Nanobody design against a Cytophagales KTSC domain-containing protein

The surface covered by this nanobody was a mostly helical face of a KTSC domain-containing protein from Cytophagales, with adjoining loop and strand residues. Nothing was measured in the lab: structures and outcomes alike were computed.

Target sequence: MHFIKEIPHDSMRISLFEWNSKYILKFEAPNLEQSYKFSVLDFSSQKEIEELAKSSSFQEFVLQNFHSMYNEMNKHLD

Starting nanobody: QVQLQESGGGLVQAGGSLRLSCAASGTVSGIVWMGWYRQAPGKERELVAGITTGGSTNYADSVKSRFTISRDNAKNTVYLQMNSLKPEDTAVYYCAAFRIGDRVSYYWGQGTQVTVSS

This is the structural model for those sequences.
Amino acid sequence: MHFIKEIPHDSMRISLFEWNSKYILKFEAPNLEQSYKFSVLDFSSQKEIEELAKSSSFQEFVLQNFHSMYNEMNKHLD
Amino acid sequence: QVQLQESGGGLVQAGGSLRLSCAASGTVSGIVWMGWYRQAPGKERELVAGITTGGSTNYADSVKSRFTISRDNAKNTVYLQMNSLKPEDTAVYYCAAFRIGDRVSYYWGQGTQVTVSS
């Protein structure tokens, strides 16, 4: 897996990788993560994925997902 | 540590309005979501509305279009404007905060009673 860059964010770590003809955009919290994989055959530009990663609306979607993931996980750990 | 202080509950006639407030204090850096849950007698606690620090909102279907969540980032405070209240909205309303720091943490307020009479 080849690390490309990190996109700065105050609350989560945002990393872009290249692996096996895919871009991998990863969002990390301490015990949860989300990975979005993009085939280079379907997306011709690393710039498009970087713009997605920097998009405030997409970052907000990711944070809402972390909230939902945390709540659902804890319901099942009883 | 995050402390949540709720206010604005009370008794109101059906069709009326109330505005709840929740102020966060303590280690508020890293709070990424705040919102409201409610729990009616004999029922499980349910999510009512939430908002991220970036302003993205989510609502339960039962309160959509009647309730509006908003936030003041400078005060670390969220508000729930509740319009067109119904008796089935009667519950204890709890503020909650979701924080991402060196660990993921969830905080709860003490609750405020909302009672809607027919």

Numbering ran sequentially along each chain, not by an antibody scheme. All mutations were in the nanobody, and each candidate was built on and compared with the best design so far.

The first candidate combined p.Thr53Pro in CDR2 with p.Tyr106Met in CDR3, and its predicted recognition of the target was better. Tyr106 had hydrogen-bonded to target His67 and packed against His67, Tyr70 and Asn71. The flexible methionine kept only the His67 and Tyr70 packing, but the nanobody's framework Tyr37 gained a hydrogen bond to His67 and packing against Asn71, perhaps through having more room. Position 53 still just grazed target Glu60. Both mutations were carried forward.

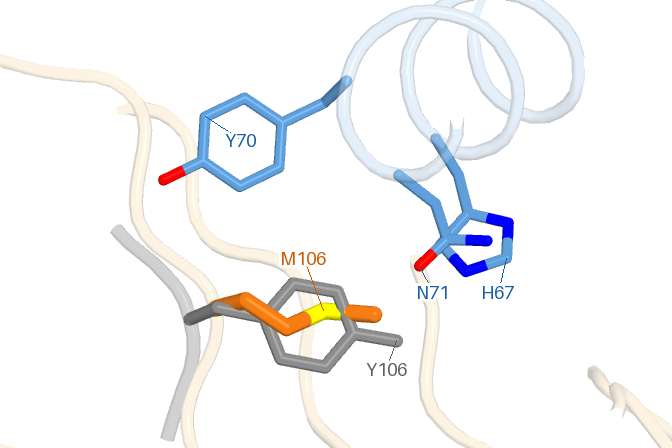
p.Tyr106Met beside target His67, Tyr70 and Asn71, with the old side chain gray, the new one orange and target residues blue. These views use one predicted model apiece and draw its polar contacts as dashes; a bond that most other predictions lack is treated as absent in the text.

For predicted binding, p.Trp33Gln in CDR1 with p.Ser105Arg in CDR3 was very harmful. Trp33 had lain against target His67 and hydrogen-bonded to Gln64, while Ser105 only brushed Tyr70. The variant could not be placed reliably, possibly because glutamine lacks a broad ring to set against histidine, though the arginine may have contributed.

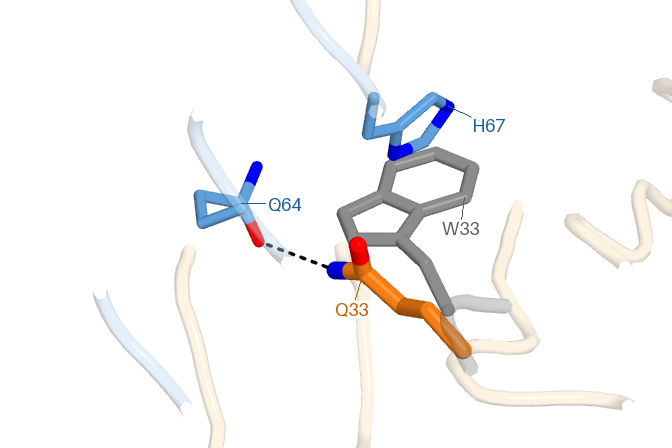
p.Trp33Gln with target Gln64 and His67.

Against the best design so far, p.Pro53Thr, p.Ser105Leu and p.Met106Tyr together were predicted to be far worse. No dependable binding geometry emerged. This was the starting sequence plus a leucine at the interface edge near target Tyr70, so the effect of that leucine was mixed with undoing the earlier gain.

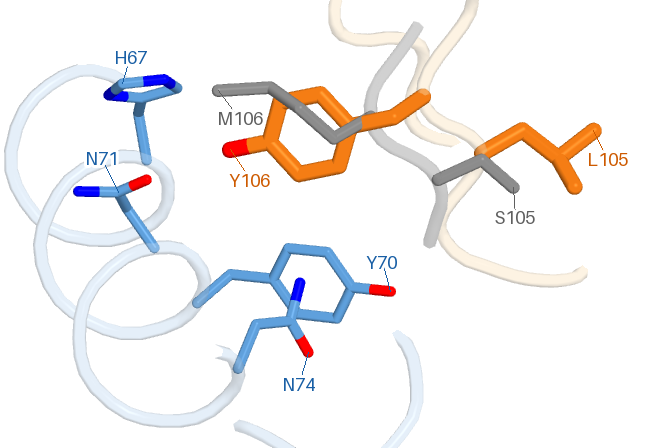
p.Met106Tyr and p.Ser105Leu with target His67, Tyr70, Asn71 and Asn74.

With p.Ile100Thr and p.Arg103Lys in CDR3, affinity was expected to fall sharply. Ile100 had rested on target Ala29, and Arg103 scarcely reached Pro30. The new complex was too uncertain to interpret. Since lysine preserved the charge, putting polar threonine into a nonpolar contact seemed the likelier cause.

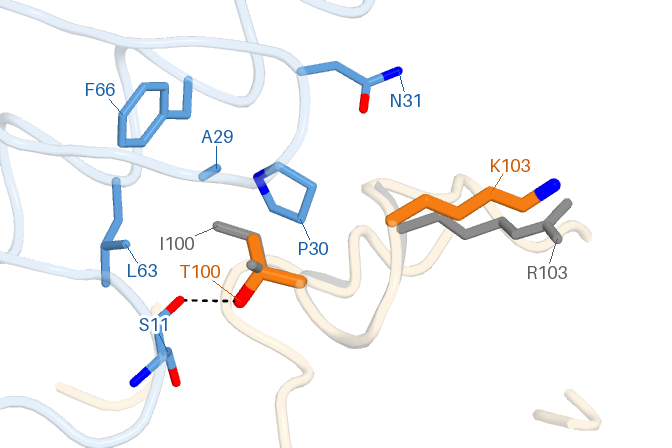
p.Ile100Thr and p.Arg103Lys near target Ala29, Pro30 and Phe66.

In the variant with CDR3 mutations p.Phe98Tyr and p.Ile100Ser, predicted recognition was much poorer. Phe98 had nestled against target Phe66, His67 and Tyr70, and Ile100 against Ala29. Each mutation brought a hydroxyl to a largely nonpolar contact, where shedding water can be costly. With no trustworthy model, that remained an inference.

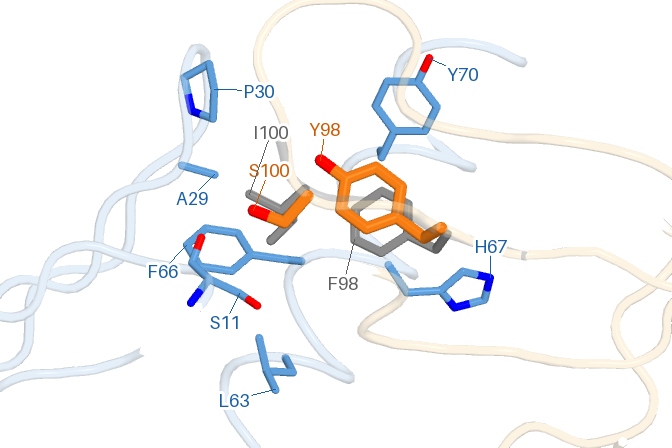
p.Phe98Tyr and p.Ile100Ser, laid onto the earlier design's pose, near target Ala29, Phe66, His67 and Tyr70.

The combination of p.Pro53Thr, p.Phe98Leu and p.Met106Tyr was highly detrimental to modelled binding. It amounted to the starting nanobody with a smaller, nonaromatic residue facing target Phe66, His67 and Tyr70. Its position on the target was unresolved, and the leucine could not be judged apart from the two reversions.

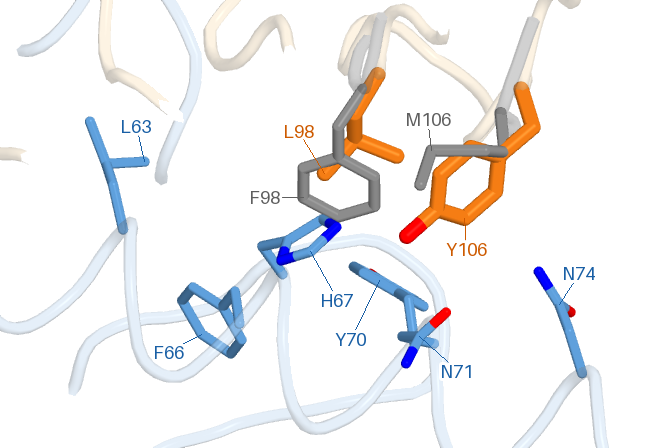
p.Met106Tyr and p.Phe98Leu with target Phe66, His67, Tyr70 and Asn71.

Pairing p.Trp33Tyr with p.Gly101Ala in CDR3 gave a worse prediction than the best design so far. Tyrosine packed against target Gln64 and His67 but lacked tryptophan's hydrogen bond to Gln64, and position 101 stayed marginal near Pro30. Nanobody Ser56 exchanged its backbone bond to target Gln64 for a hydrogen bond to Glu60, Tyr37 lost its packing on Asn71, and Ile100 reached Phe66. The smaller ring may have shifted the fit along the helix.

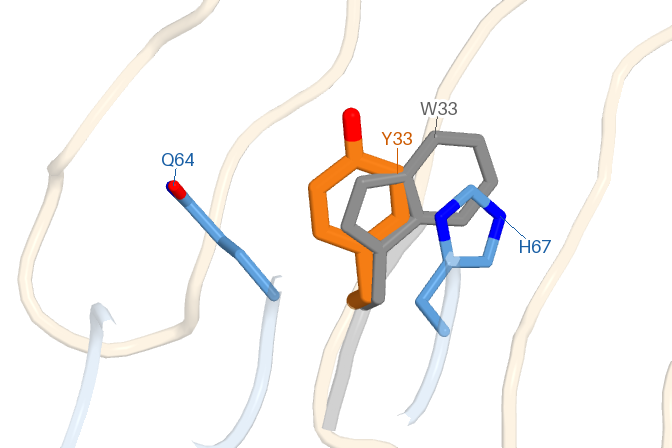
p.Trp33Tyr with target Gln64 and His67.

A nanobody carrying p.Ser56Arg in CDR2 and p.Val104Pro in CDR3 was expected to lose much of its affinity. Ser56 had packed on target Glu60 and made a backbone hydrogen bond to Gln64, while Val104 lay against Pro30 and Tyr70. Although arginine can pair with glutamate, no convincing complex formed. Proline might have distorted CDR3, or arginine might have fitted badly.

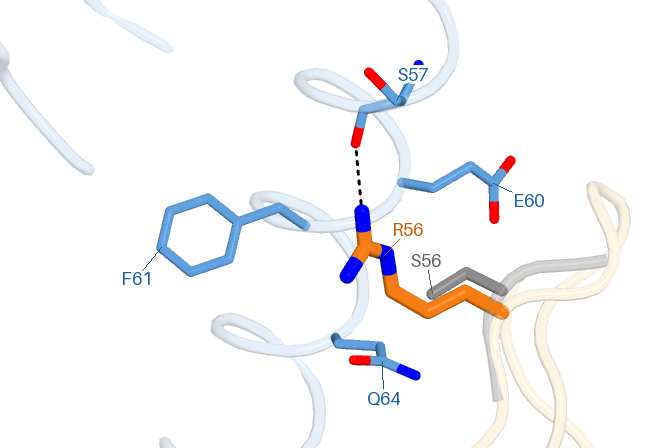
p.Ser56Arg with target Glu60, Phe61 and Gln64.

With p.Asn58Tyr in CDR2 and p.Asp102Ser in CDR3, predicted recognition was poorer. Asn58 had both hydrogen-bonded to and packed against target Gln64, which the tyrosine hardly met. Nanobody Trp33 also lost its bond to Gln64 and Ser56 its packing on Glu60, although framework Leu47 reached target His67. Position 102 stayed peripheral near target Pro30. The bulky ring may have unsettled neighbouring contacts.

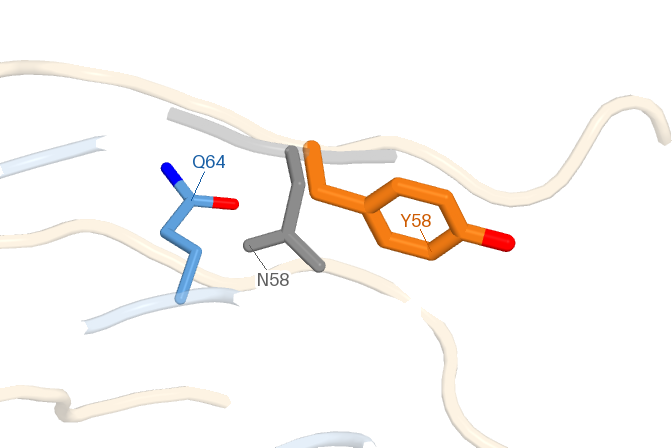
p.Asn58Tyr with target Gln64.

For modelled binding, p.Trp33Ile with p.Gly101Ser was unfavorable. Isoleucine packed on target Gln64 and His67 but has no side-chain hydrogen-bond donor, and Ser101 merely skimmed Pro30. As with tyrosine, touching the same target residues apparently did not replace the large indole ring.

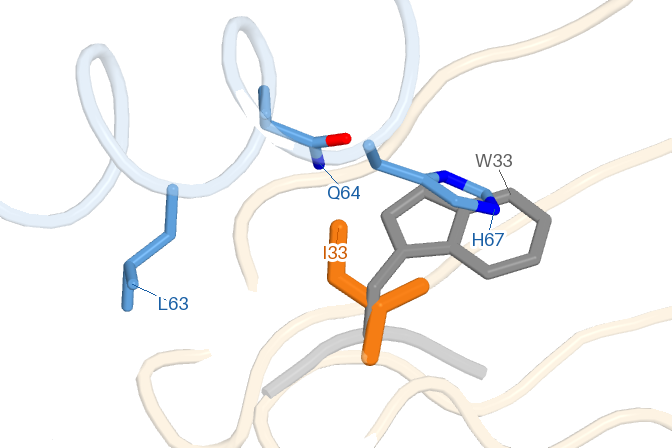
p.Trp33Ile with target Leu63, Gln64 and His67.

The candidate with p.Phe98Gly, p.Gly101Pro and p.Ser105Arg was computed to be far worse than the best design so far. Glycine removed the side chain that had met target Phe66, His67 and Tyr70, and proline constrained CDR3 near target Pro30. Either change, or the arginine near Tyr70, might explain why no reliable arrangement was found.

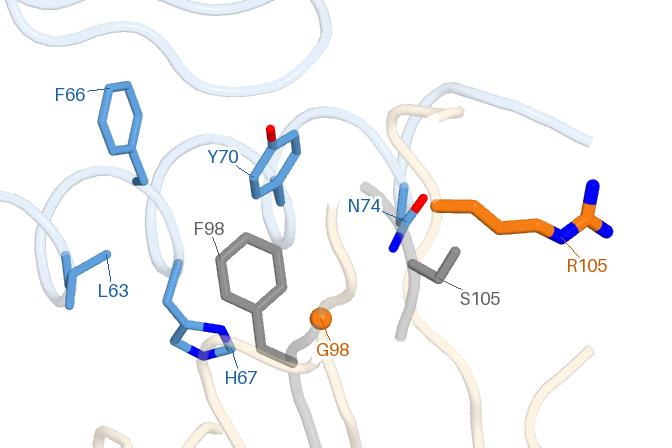
p.Phe98Gly and p.Ser105Arg with target Phe66, His67, Tyr70 and Asn74.

With p.Gly50Ala and p.Gly54Ala in CDR2, plus p.Phe98Ala, expected affinity dropped steeply. Gly50 had been at the fringe of target Gln64, and the Gly54 backbone had hydrogen-bonded to Glu60. The bound structure was uncertain. Alanine probably left a gap at position 98, and the added methyl groups may have strained CDR2.

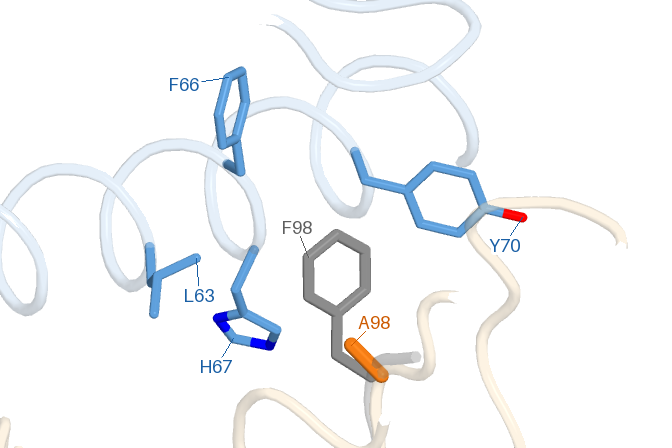
p.Phe98Ala, laid onto the earlier design's pose, with target Phe66, His67 and Tyr70.

In the variant combining p.Ser29Phe in CDR1, p.Phe98Leu and p.Gly101Ala, predicted recognition improved. Phe29 lightly touched target Asp10, where serine had made no steady contact. Leu98 lost target Phe66 but held His67 and Tyr70, nanobody Leu47 gained packing on His67, and Ala101 stayed marginal. Leu98 and Ala101 had each appeared in a poorer candidate, so their companions evidently mattered. All three were carried forward, with none individually credited.

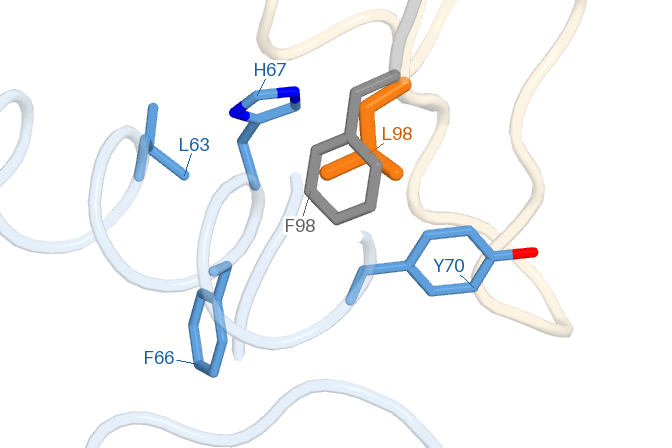
p.Phe98Leu with target Leu63, Phe66, His67 and Tyr70.

For predicted binding, p.Ser56Leu with p.Asn58Ser was beneficial. Leu56 packed against both target Glu60 and Gln64, giving up serine's backbone bond to Gln64, from which the shorter Ser58 largely withdrew. Nanobody Trp33 lost its Gln64 hydrogen bond, while the Met106 backbone gained one to target Tyr70. Covering the nonpolar stems of glutamate and glutamine plausibly outweighed the lost bonds. Both mutations were kept.

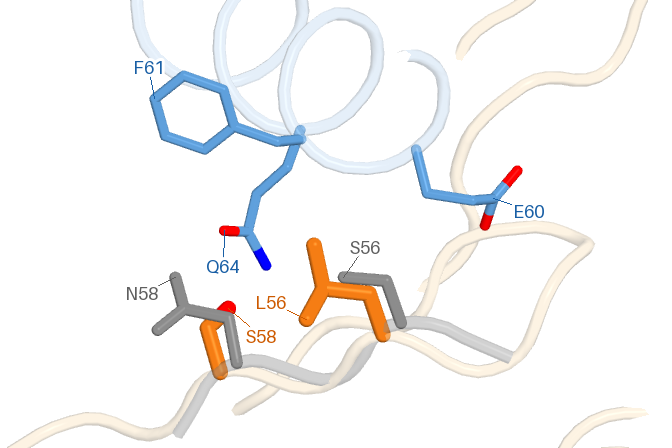
p.Ser56Leu and p.Asn58Ser with target Glu60, Phe61 and Gln64.

Relative to the best design so far, p.Ile100His with p.Arg103Thr was predicted to be much worse. No credible complex was obtained. The mutations replaced the aliphatic contact to target Ala29 with a polar ring and removed a charge near Pro30, again suggesting that position 100 suited a nonpolar residue.

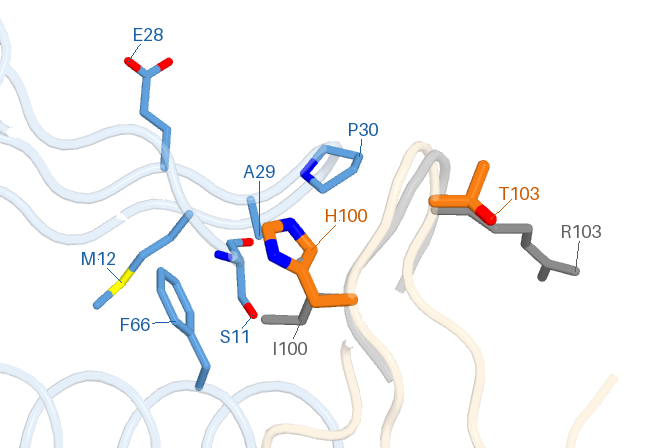
p.Ile100His and p.Arg103Thr, laid onto the earlier design's pose, near target Ser11, Ala29 and Pro30.

With p.Leu56Gly and p.Ser58Gly, affinity was expected to fall a long way. Gly56 made backbone hydrogen bonds to target Glu60 and Gln64 in place of leucine's packing, and Gly58 stayed marginal. Nanobody Trp33 regained its Gln64 bond, but Met106 lost its bond to target Tyr70. The new hydrogen bonds apparently could not compensate for lost packing and a probably floppier CDR2.

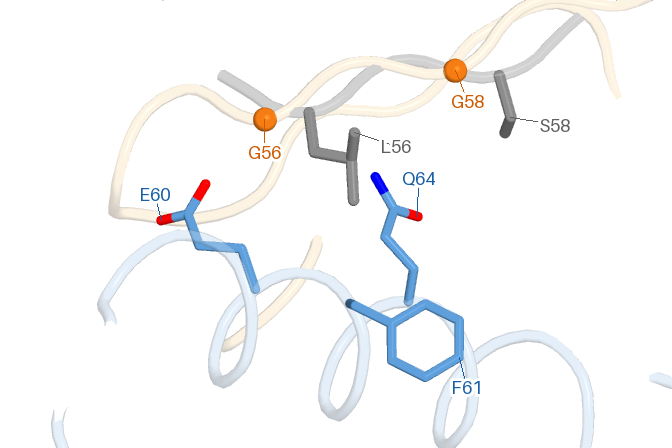
p.Leu56Gly and p.Ser58Gly with target Glu60, Phe61 and Gln64.

The best design overall carried p.Ser29Phe, p.Thr53Pro, p.Ser56Leu, p.Asn58Ser, p.Phe98Leu, p.Gly101Ala and p.Tyr106Met. It was predicted to bind far better than the start, with a confidently modelled interface.

Final nanobody: QVQLQESGGGLVQAGGSLRLSCAASGTVFGIVWMGWYRQAPGKERELVAGITPGGLTSYADSVKSRFTISRDNAKNTVYLQMNSLKPEDTAVYYCAALRIADRVSMYWGQGTQVTVSS

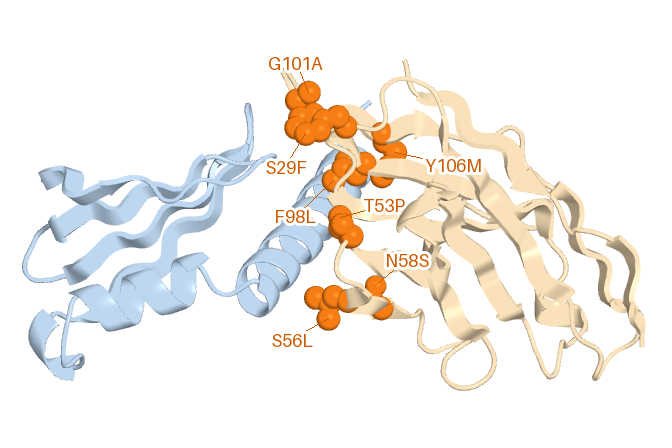
The whole final complex, with the target pale blue, the nanobody pale orange and side chains that differ from the start as orange spheres.

The predictions favored nonpolar packing along the target helix from Glu60 to Asn71. Target His67 was surrounded by nanobody Trp33, Leu47 and Leu98, and target Tyr70 by Leu98, Val104 and Met106, with Tyr37 hydrogen-bonding to target His67 and Asn71. Target Glu60 and Gln64 suited a leucine at position 56, with a small serine at 58, alongside hydrogen bonds to Glu60 from Thr52 and the Gly54 backbone. Nanobody Phe29, Val32 and Ile100 covered target Asp10, Leu63 and Ala29, respectively.

The predictions disfavored replacing Trp33, putting polar residues at 100, shrinking 98 to alanine or glycine, enlarging Ser105, or using glycines at 56 and 58. Every mutation came with others, so these preferences were inferences. Overall, well-fitted hydrophobic side chains appeared to matter more than extra hydrogen bonds to target Gln64.